Scientist: The target is a cupin domain-containing protein from Enterobacterales: MRWPQHALVICTAAMLSLLTFSAHAHGDKRSGVETETLLESEHAWDGTQYSAYPQGTPQLSVLKITIPPNSSLAWHQHPIPNAVYVQSGVVTVEKKSNGETRQVTAGQVLPEMVDTAHRGYTGNEGAVLIAFYAGKKGVPLPEPVK

The starting minibinder is: MRRRRARAEIIEDEDGNITAITIFDEDGDPETIYLGSRPITGDPADADYMIFSLENILDDHPDLDDDDREEVEDLIERFERLRRR

Modelled complex:
């Protein structure tokens, strides 16, 4: 049993590094550039795969949508992939065809459906949404659905 | 037991554009369905959006009171006439 003391020091240094890392994470303070991935997906929230971005003259749209409590948006669809960030509150998105829902809360990003009838609605707490569309000029964001 | 019906209230903006419909369920609990602030222009895309949205409200609320249902149906017919122009 002649394992050198420096091997124990190495293990101690590793454990000390874990302790210092834990202390920084516990403080929840940021001192430099940090990157957090909020969404990276080839699929909408219902599991359907995105096909393509639209062809044509690009037009980015970012909408701030404020939904009061006990409210819904009308059934609609859109022909482009989009991401919806919930800035505050709680929204539920519903798929018209089968009633499937996804609840989204503040800080989360929803990969929304393409060419699929859906709506968003709120309960006792309203919501503020930031919706990002990578669209094209001349294509309106909501399309009517039957 | 008395039969309760859902009720509808049409919401307009200051310019008279229809922006929302509030549905009161059988217990009187409200839900406001926002249609957006689309002006009535006769453009087929605008008229179709309103027609389909109002039809979906009727389909989602089969218990709607007969008078309120008729009011929504009259709105649909009005948008259908505008679309034909």
């Amino acid at each position: 049993m002649r394992w050198p003391q420096h091997a124990l020091v190495i293990c101690t240094a590793a454990m000390l590094s874990l302790l210092t890392f834990s202390a920084h994470a516990h403080g929840d303070k940021r001192s430099g550039v940090e990157t957090e991935t909020l969404l990276e997906s080839e699929h909408a929230w219902d599991g359907t795969q995105y096909s393509a971005y639209p062809q044509g003259t690009p037009q980015l749209s970012v909408l701030k949508i404020t939904i009061p409590p006990n409210s819904s948006l009308a059934w609609h669809q859109h022909p482009i992939p989009n991401a919806v960030y919930v800035q505050s509150g709680v929204v539920t998105v519903e798929k018209k065809s089968n009633g499937e829902t996804r609840q989204v809360t503040a800080g989360q990003v929803l990969p929304e459906m393409v060419d699929t009838a859906h709506r968003g609605y709120t309960g006792n707490e309203g919501a503020v949404l930031i919706a990002f569309y990578a669209g094209k000029k001349g294509v309106p964001l909501p399309e009517p659905v039957k | 037991m008395r039969r309760r019906r859902a009720r509808a209230e049409i919401i307009e903006d200051e310019d008279g554009n229809i922006t929302a419909i509030t549905i009161f369920d059988e217990d009187g609990d409200p839900e406001t369905i926002y249609l957006g602030s689309r002006p009535i222009t006769g453009d087929p895309a605008d008229a179709d959006y309103m027609i389909f949205s109002l039809e979906n409200i009727l389909d989602d609320h089969p218990d709607l009171d007969d008078d309120d249902r008729e009011e929504v149906e009259d709105l649909i017919e009005r948008f259908e006439r505008l679309r034909r122009r």

All structures and binding effects here are computed predictions, with no experimental measurements behind them.

What does Glu31→Phe/Tyr49→Trp/Glu73→Arg do to the binder?

Colleague: Strand residue Glu31 hydrogen-bonds to target Ser72 and pairs with Arg119. In the binder's helices, Tyr49 touches target Pro144, while Glu73 has no steady partner. Predicted affinity is higher, so this mutant becomes the reference for further edits. Phe31 lies against target Asn70, Ser71, Ser72 and Tyr121, and Trp49 covers target His76, Pro142, Glu143 and Pro144; Arg73 stays unengaged. Broader aromatic packing probably helps, though no edit can be credited individually.

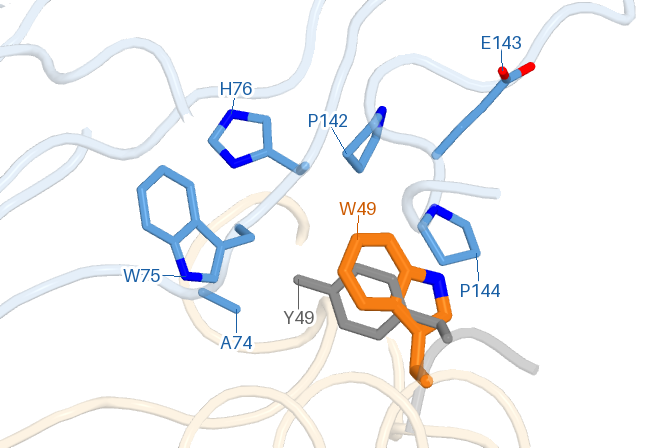
Tyr49→Trp, old side chain gray and new orange, with target Ala74 to His76 and Pro142 to Pro144 in blue. Each close-up shows one of several predicted models, with close polar atoms joined by dashes; a bond that most other predictions lack is treated as absent in the text.

Scientist: And Thr32→Ile/Phe52→Glu/Asn56→Asp?

Colleague: Thr32 pairs backbones with target Asn70 and Ser72. On the first helix, Phe52 touches target Trp75, Pro144 and Val145, while Asn56 meets target Trp75 and hydrogen-bonds to Lys96. The predicted loss is large, and the mutant cannot be placed reliably. New negative charges beside a largely nonpolar patch may contribute.

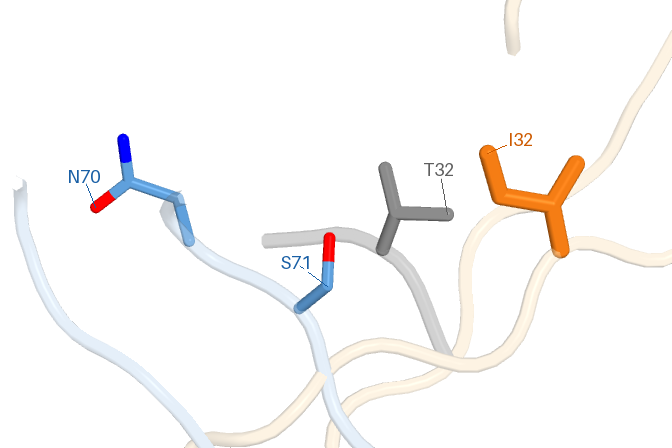
Thr32→Ile near target Asn70 and Ser71, with the mutant overlaid on the earlier pose.

Scientist: What about Ile33→Gly?

Colleague: This strand residue only grazes target Ser72. Predicted affinity is far lower, with no dependable binding arrangement. Flexible glycine may loosen the pairing strand or remove packing within the binder.

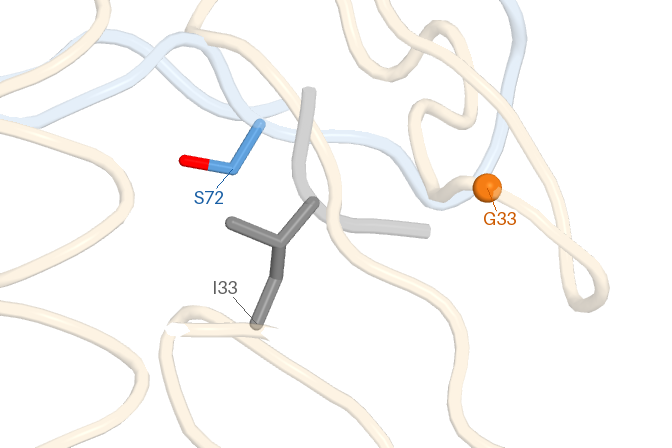
Ile33→Gly near target Ser72, with the mutant overlaid on the earlier pose.

Scientist: How does Phe31→Leu fare?

Colleague: The ring spans target Asn70 to Ser72 and Tyr121. The calculation strongly disfavors the edit. Leucine keeps only target Ser71, and binder loop residues Ile40 and Thr41 lose contacts too. It probably lacks the broad, flat face this surface suits.

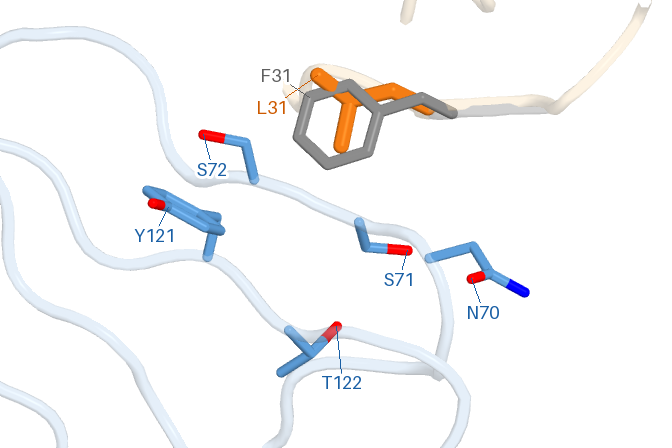
Phe31→Leu with target Asn70 to Ser72 and Tyr121.

Scientist: What happens with Thr32→Ile/Ile40→Gln/Asp60→Ser?

Colleague: Thr32 supplies backbone pairing, Ile40 rests on target His76 and Pro142, and helical Asp60 hydrogen-bonds to target Trp75. This mutant is predicted to bind far more weakly, and its placement is uncertain. Lost packing or hydrogen bonding could be responsible. Thr32→Ile appears in both disfavored triples, but neither isolates it.

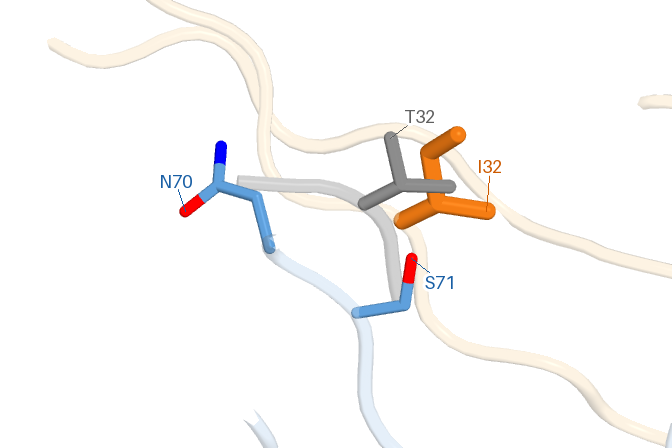
Thr32→Ile beside target Asn70 and Ser71.

Scientist: And Thr32→His by itself?

Colleague: Threonine's backbone bonds to target Asn70 and Ser72. There is a large predicted loss. Histidine keeps those bonds and touches target Ser71, but the binder loop leaves target His76 and Pro142. The bulkier residue may shift how the binder sits.

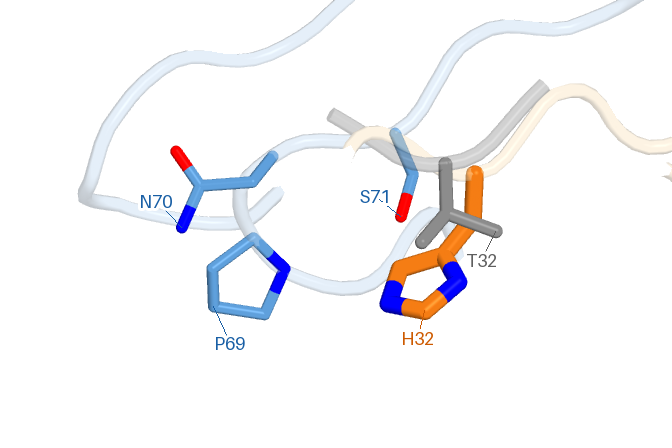
Thr32→His with target Pro69, Asn70 and Ser71.

Scientist: What about Phe52→Val?

Colleague: Phe52 sits against target Trp75, Pro144 and Val145. The mutant is predicted to bind more tightly and becomes the reference. Valine touches target Pro144, Val145 and Lys146. Binder Asn56 trades its hydrogen bond with target Lys96 for one to Val145's backbone, while the loop releases target Pro142. A smaller nonpolar side chain may let the helix settle against the target's tail.

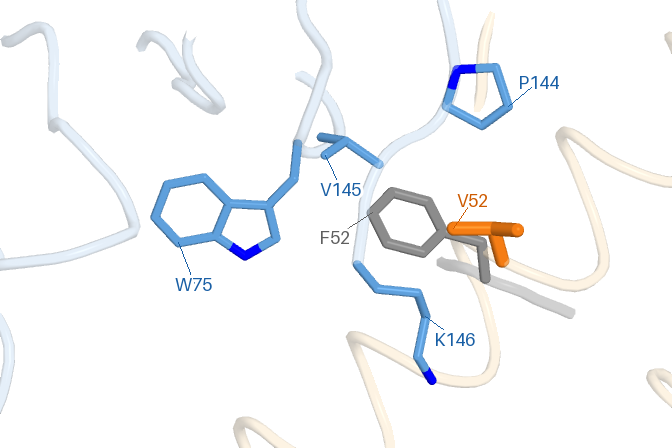
Phe52→Val with target Trp75 and Pro144 to Lys146.

Scientist: How does Arg2→Pro compare?

Colleague: Arg2, in the opening loop, has no lasting target contact. Predicted affinity is about unchanged, so the reference stays. Proline makes no steady contact either, which probably explains the tolerance.

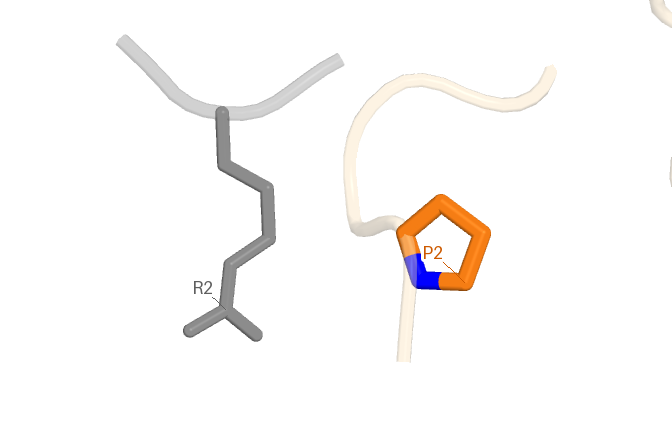
Arg2→Pro, with the old binder overlaid on the new pose and no target residue nearby.

Scientist: And Asp67→Glu?

Colleague: Asp67 lies on the second helix, off the interface. The edit brings a predicted gain and joins the reference. Glutamate also has no steady target partner, so contacts don't explain this; its greater helix propensity might.

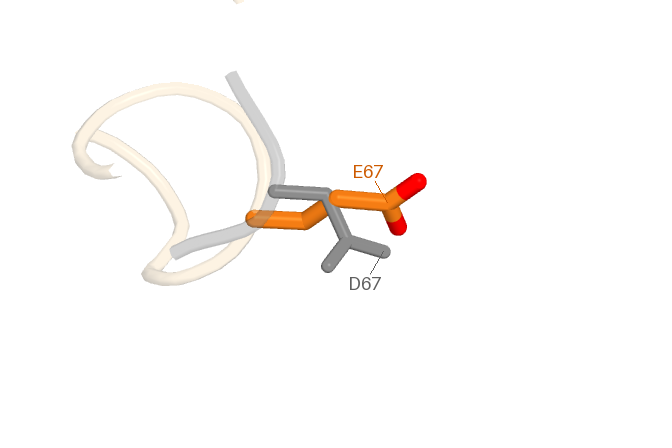
Asp67→Glu, with no target residue close enough to draw.

Scientist: What does Asp59→Trp do?

Colleague: Asp59, on the first helix, forms a salt bridge with target Lys146. Predicted affinity is lower. Tryptophan finds no stable contact, apparently giving up the charge pair for nothing.

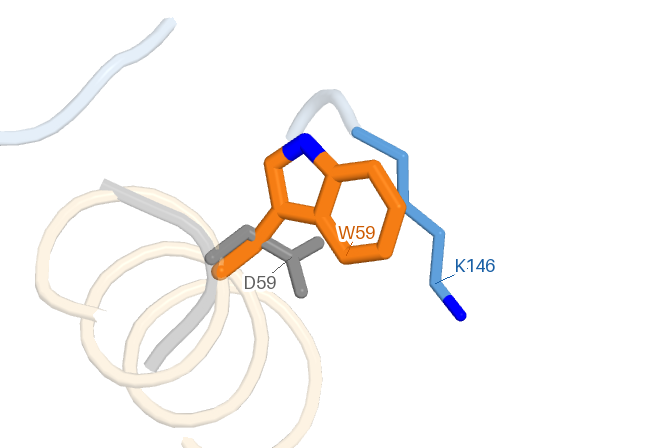
Asp59→Trp beside target Lys146.

Scientist: What about Thr41→Phe?

Colleague: This loop threonine touches target Leu73. The edit is strongly disfavored by the calculation. Phenylalanine keeps that contact and adds target His76 and Pro142, but binder Pro39 loses target Leu63 and Leu141, and binder Ile40 loses target Ile65. The ring seems to gain its contacts by displacing its neighbors.

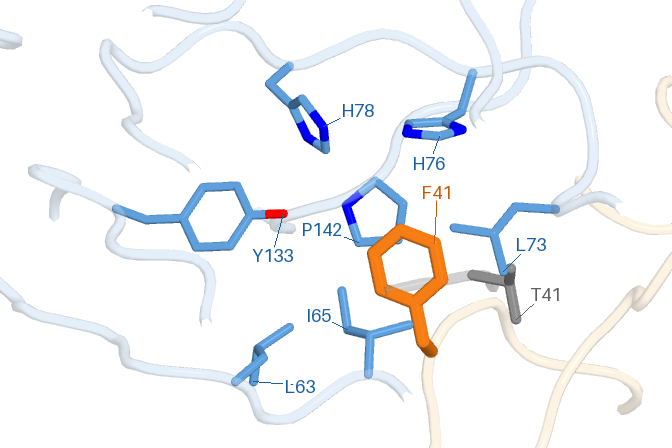
Thr41→Phe among target Leu63, Ile65, Leu73, His76 and Pro142, with the old binder overlaid on the new pose.

Scientist: And Asp59→Gln?

Colleague: The aspartate pairs with target Lys146. The result is a predicted loss. Glutamine holds no steady contact, and some loop packing disappears. Polarity without charge appears insufficient.

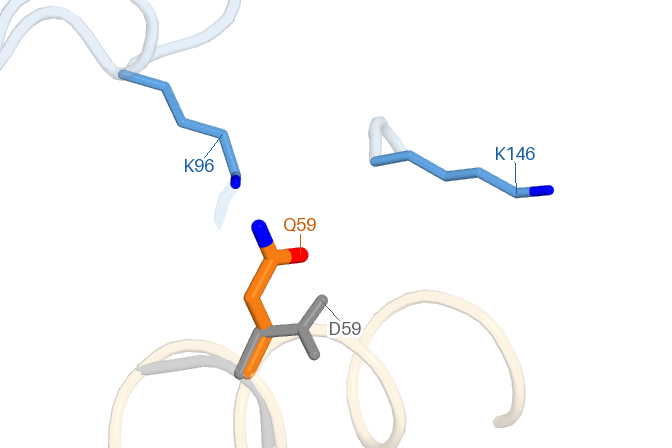
Asp59→Gln with target Lys96 and Lys146.

Scientist: How about Asp59→Thr?

Colleague: It replaces the same partner of target Lys146, and the mutant is predicted to bind more weakly. Threonine is unengaged, while the loop trades target Leu63 and Leu141 for His76 and Pro142. Three different neutral replacements all lose the salt bridge, suggesting that the charge matters.

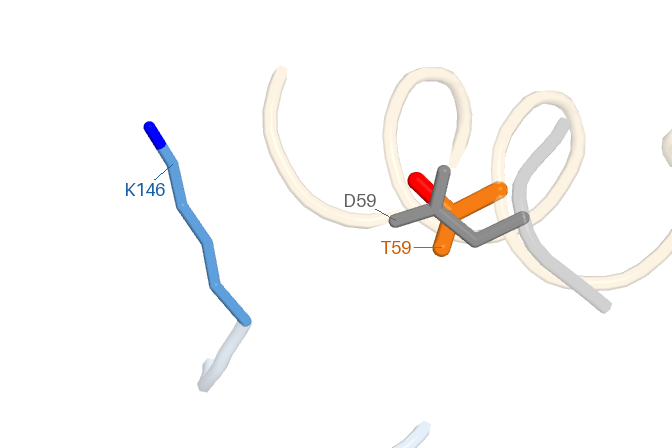
Asp59→Thr beside target Lys146.

Scientist: What happens with Glu55→Pro?

Colleague: Glu55, one helical turn away, also forms a salt bridge with target Lys146. The calculation disfavors this edit. The bridge vanishes, along with packing by binder Pro39 and Thr41. Proline may distort the helix besides removing the charge.

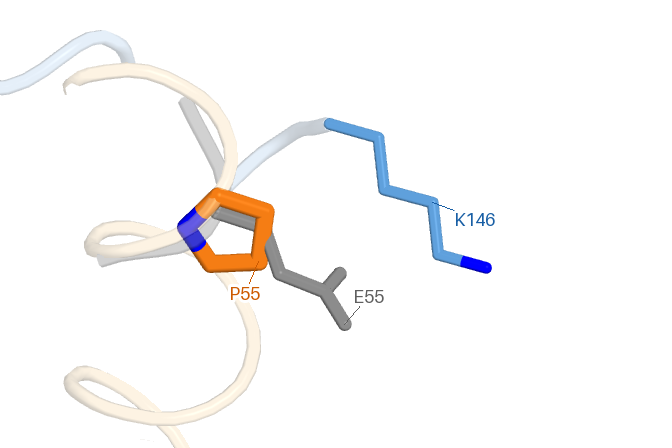
Glu55→Pro beside target Lys146.

Scientist: And Phe31→Ser?

Colleague: Phe31 still covers target Asn70 to Ser72 and Tyr121. Predicted affinity is far lower. Serine merely brushes target Asn70, and binder Ile40 loses target Leu63, Ile65 and Leu73. A small polar group probably cannot anchor the strand as the ring does.

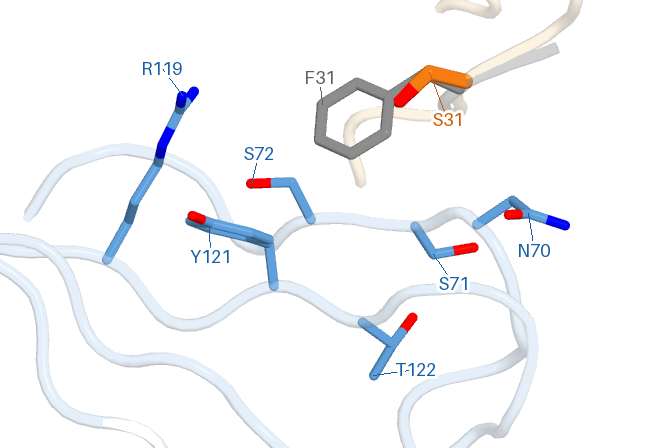
Phe31→Ser with target Asn70 to Ser72, Arg119 and Tyr121.

Scientist: How does Pro39→Gln fare?

Colleague: This loop proline nestles against target Leu63 and Leu141. The edit gives a predicted loss. Glutamine has no lasting partner, and binder Ile40 and Thr41 shed contacts. Proline likely provides both nonpolar surface and a stiffer loop.

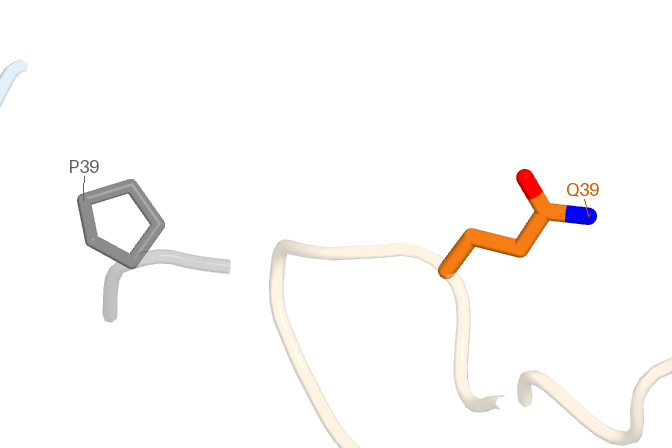
Pro39→Gln, with the old binder overlaid on the new pose and no target residue within drawing range.

Scientist: What about Ser53→Phe?

Colleague: Ser53, on the first helix, just reaches target Ala74. The mutant is predicted to bind more weakly. Phenylalanine presses against that alanine, but the loop loses target Leu63 and Leu141. The added bulk may wedge the partners apart.

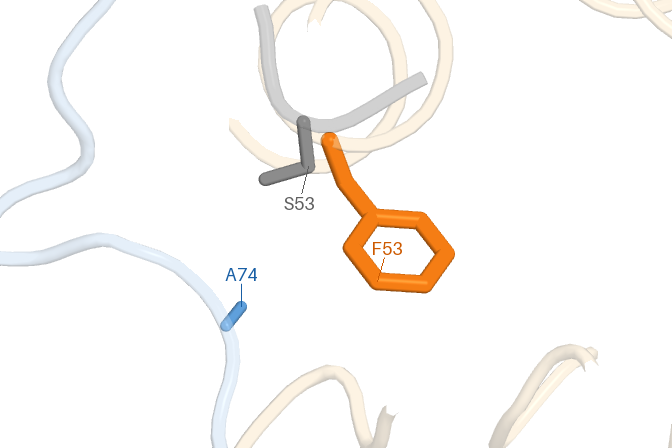
Ser53→Phe beside target Ala74.

Scientist: And Phe31→Leu on the current reference?

Colleague: The ring's partners remain target Asn70 to Ser72 and Tyr121. Predicted affinity is lower, though the drop is smaller than on the earlier reference. Leucine again retains only target Ser71, and binder Ile40 loses target Leu73. Hydrophobicity alone seems not to replace the ring.

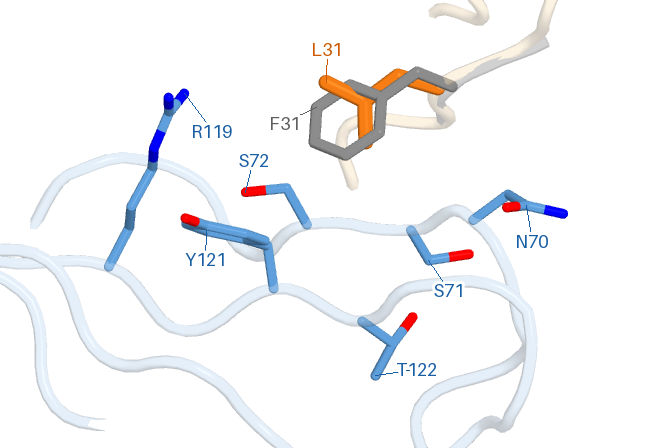
Phe31→Leu with target Asn70 to Ser72, Arg119 and Tyr121.

Scientist: Which design is best overall?

Colleague: The reference carrying Glu31→Phe/Tyr49→Trp/Phe52→Val/Asp67→Glu/Glu73→Arg has far higher predicted affinity than the start, and a confidently modelled interface. Its sequence is: MRRRRARAEIIEDEDGNITAITIFDEDGDPFTIYLGSRPITGDPADADWMIVSLENILDDHPDLDDEDREEVRDLIERFERLRRR

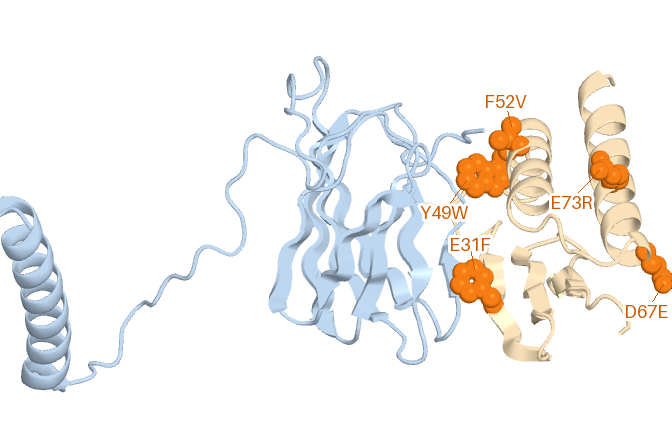
The final complex, target pale blue and binder pale orange, with side chains changed from the start as orange spheres.

Scientist: What does this target want from a binder?

Colleague: The predictions favor a strand whose Thr32 and Tyr34 pair backbones with target Asn70, Ser72 and Ala74, with Ile33 retained and an aromatic ring at 31 reaching target Tyr121. They favor a loop of Pro39, Ile40 and compact Thr41 against the target's nonpolar Leu63, Ile65, Leu73 and Leu141.

On the first helix, the preferred design has broad Trp49 and small, nonpolar Val52 along the target's tail. Its Asn56 and Asp60 hydrogen-bond to target Val145 and Trp75 respectively, and acidic residues at 55 and 59 meet target Lys146. Away from the interface, glutamate is favored over aspartate at 67.

The predictions argue against glycine in the strand, proline in that helix, neutral residues at 59, and bulk at 32, 41 or 53, where new local contacts come with lost loop packing.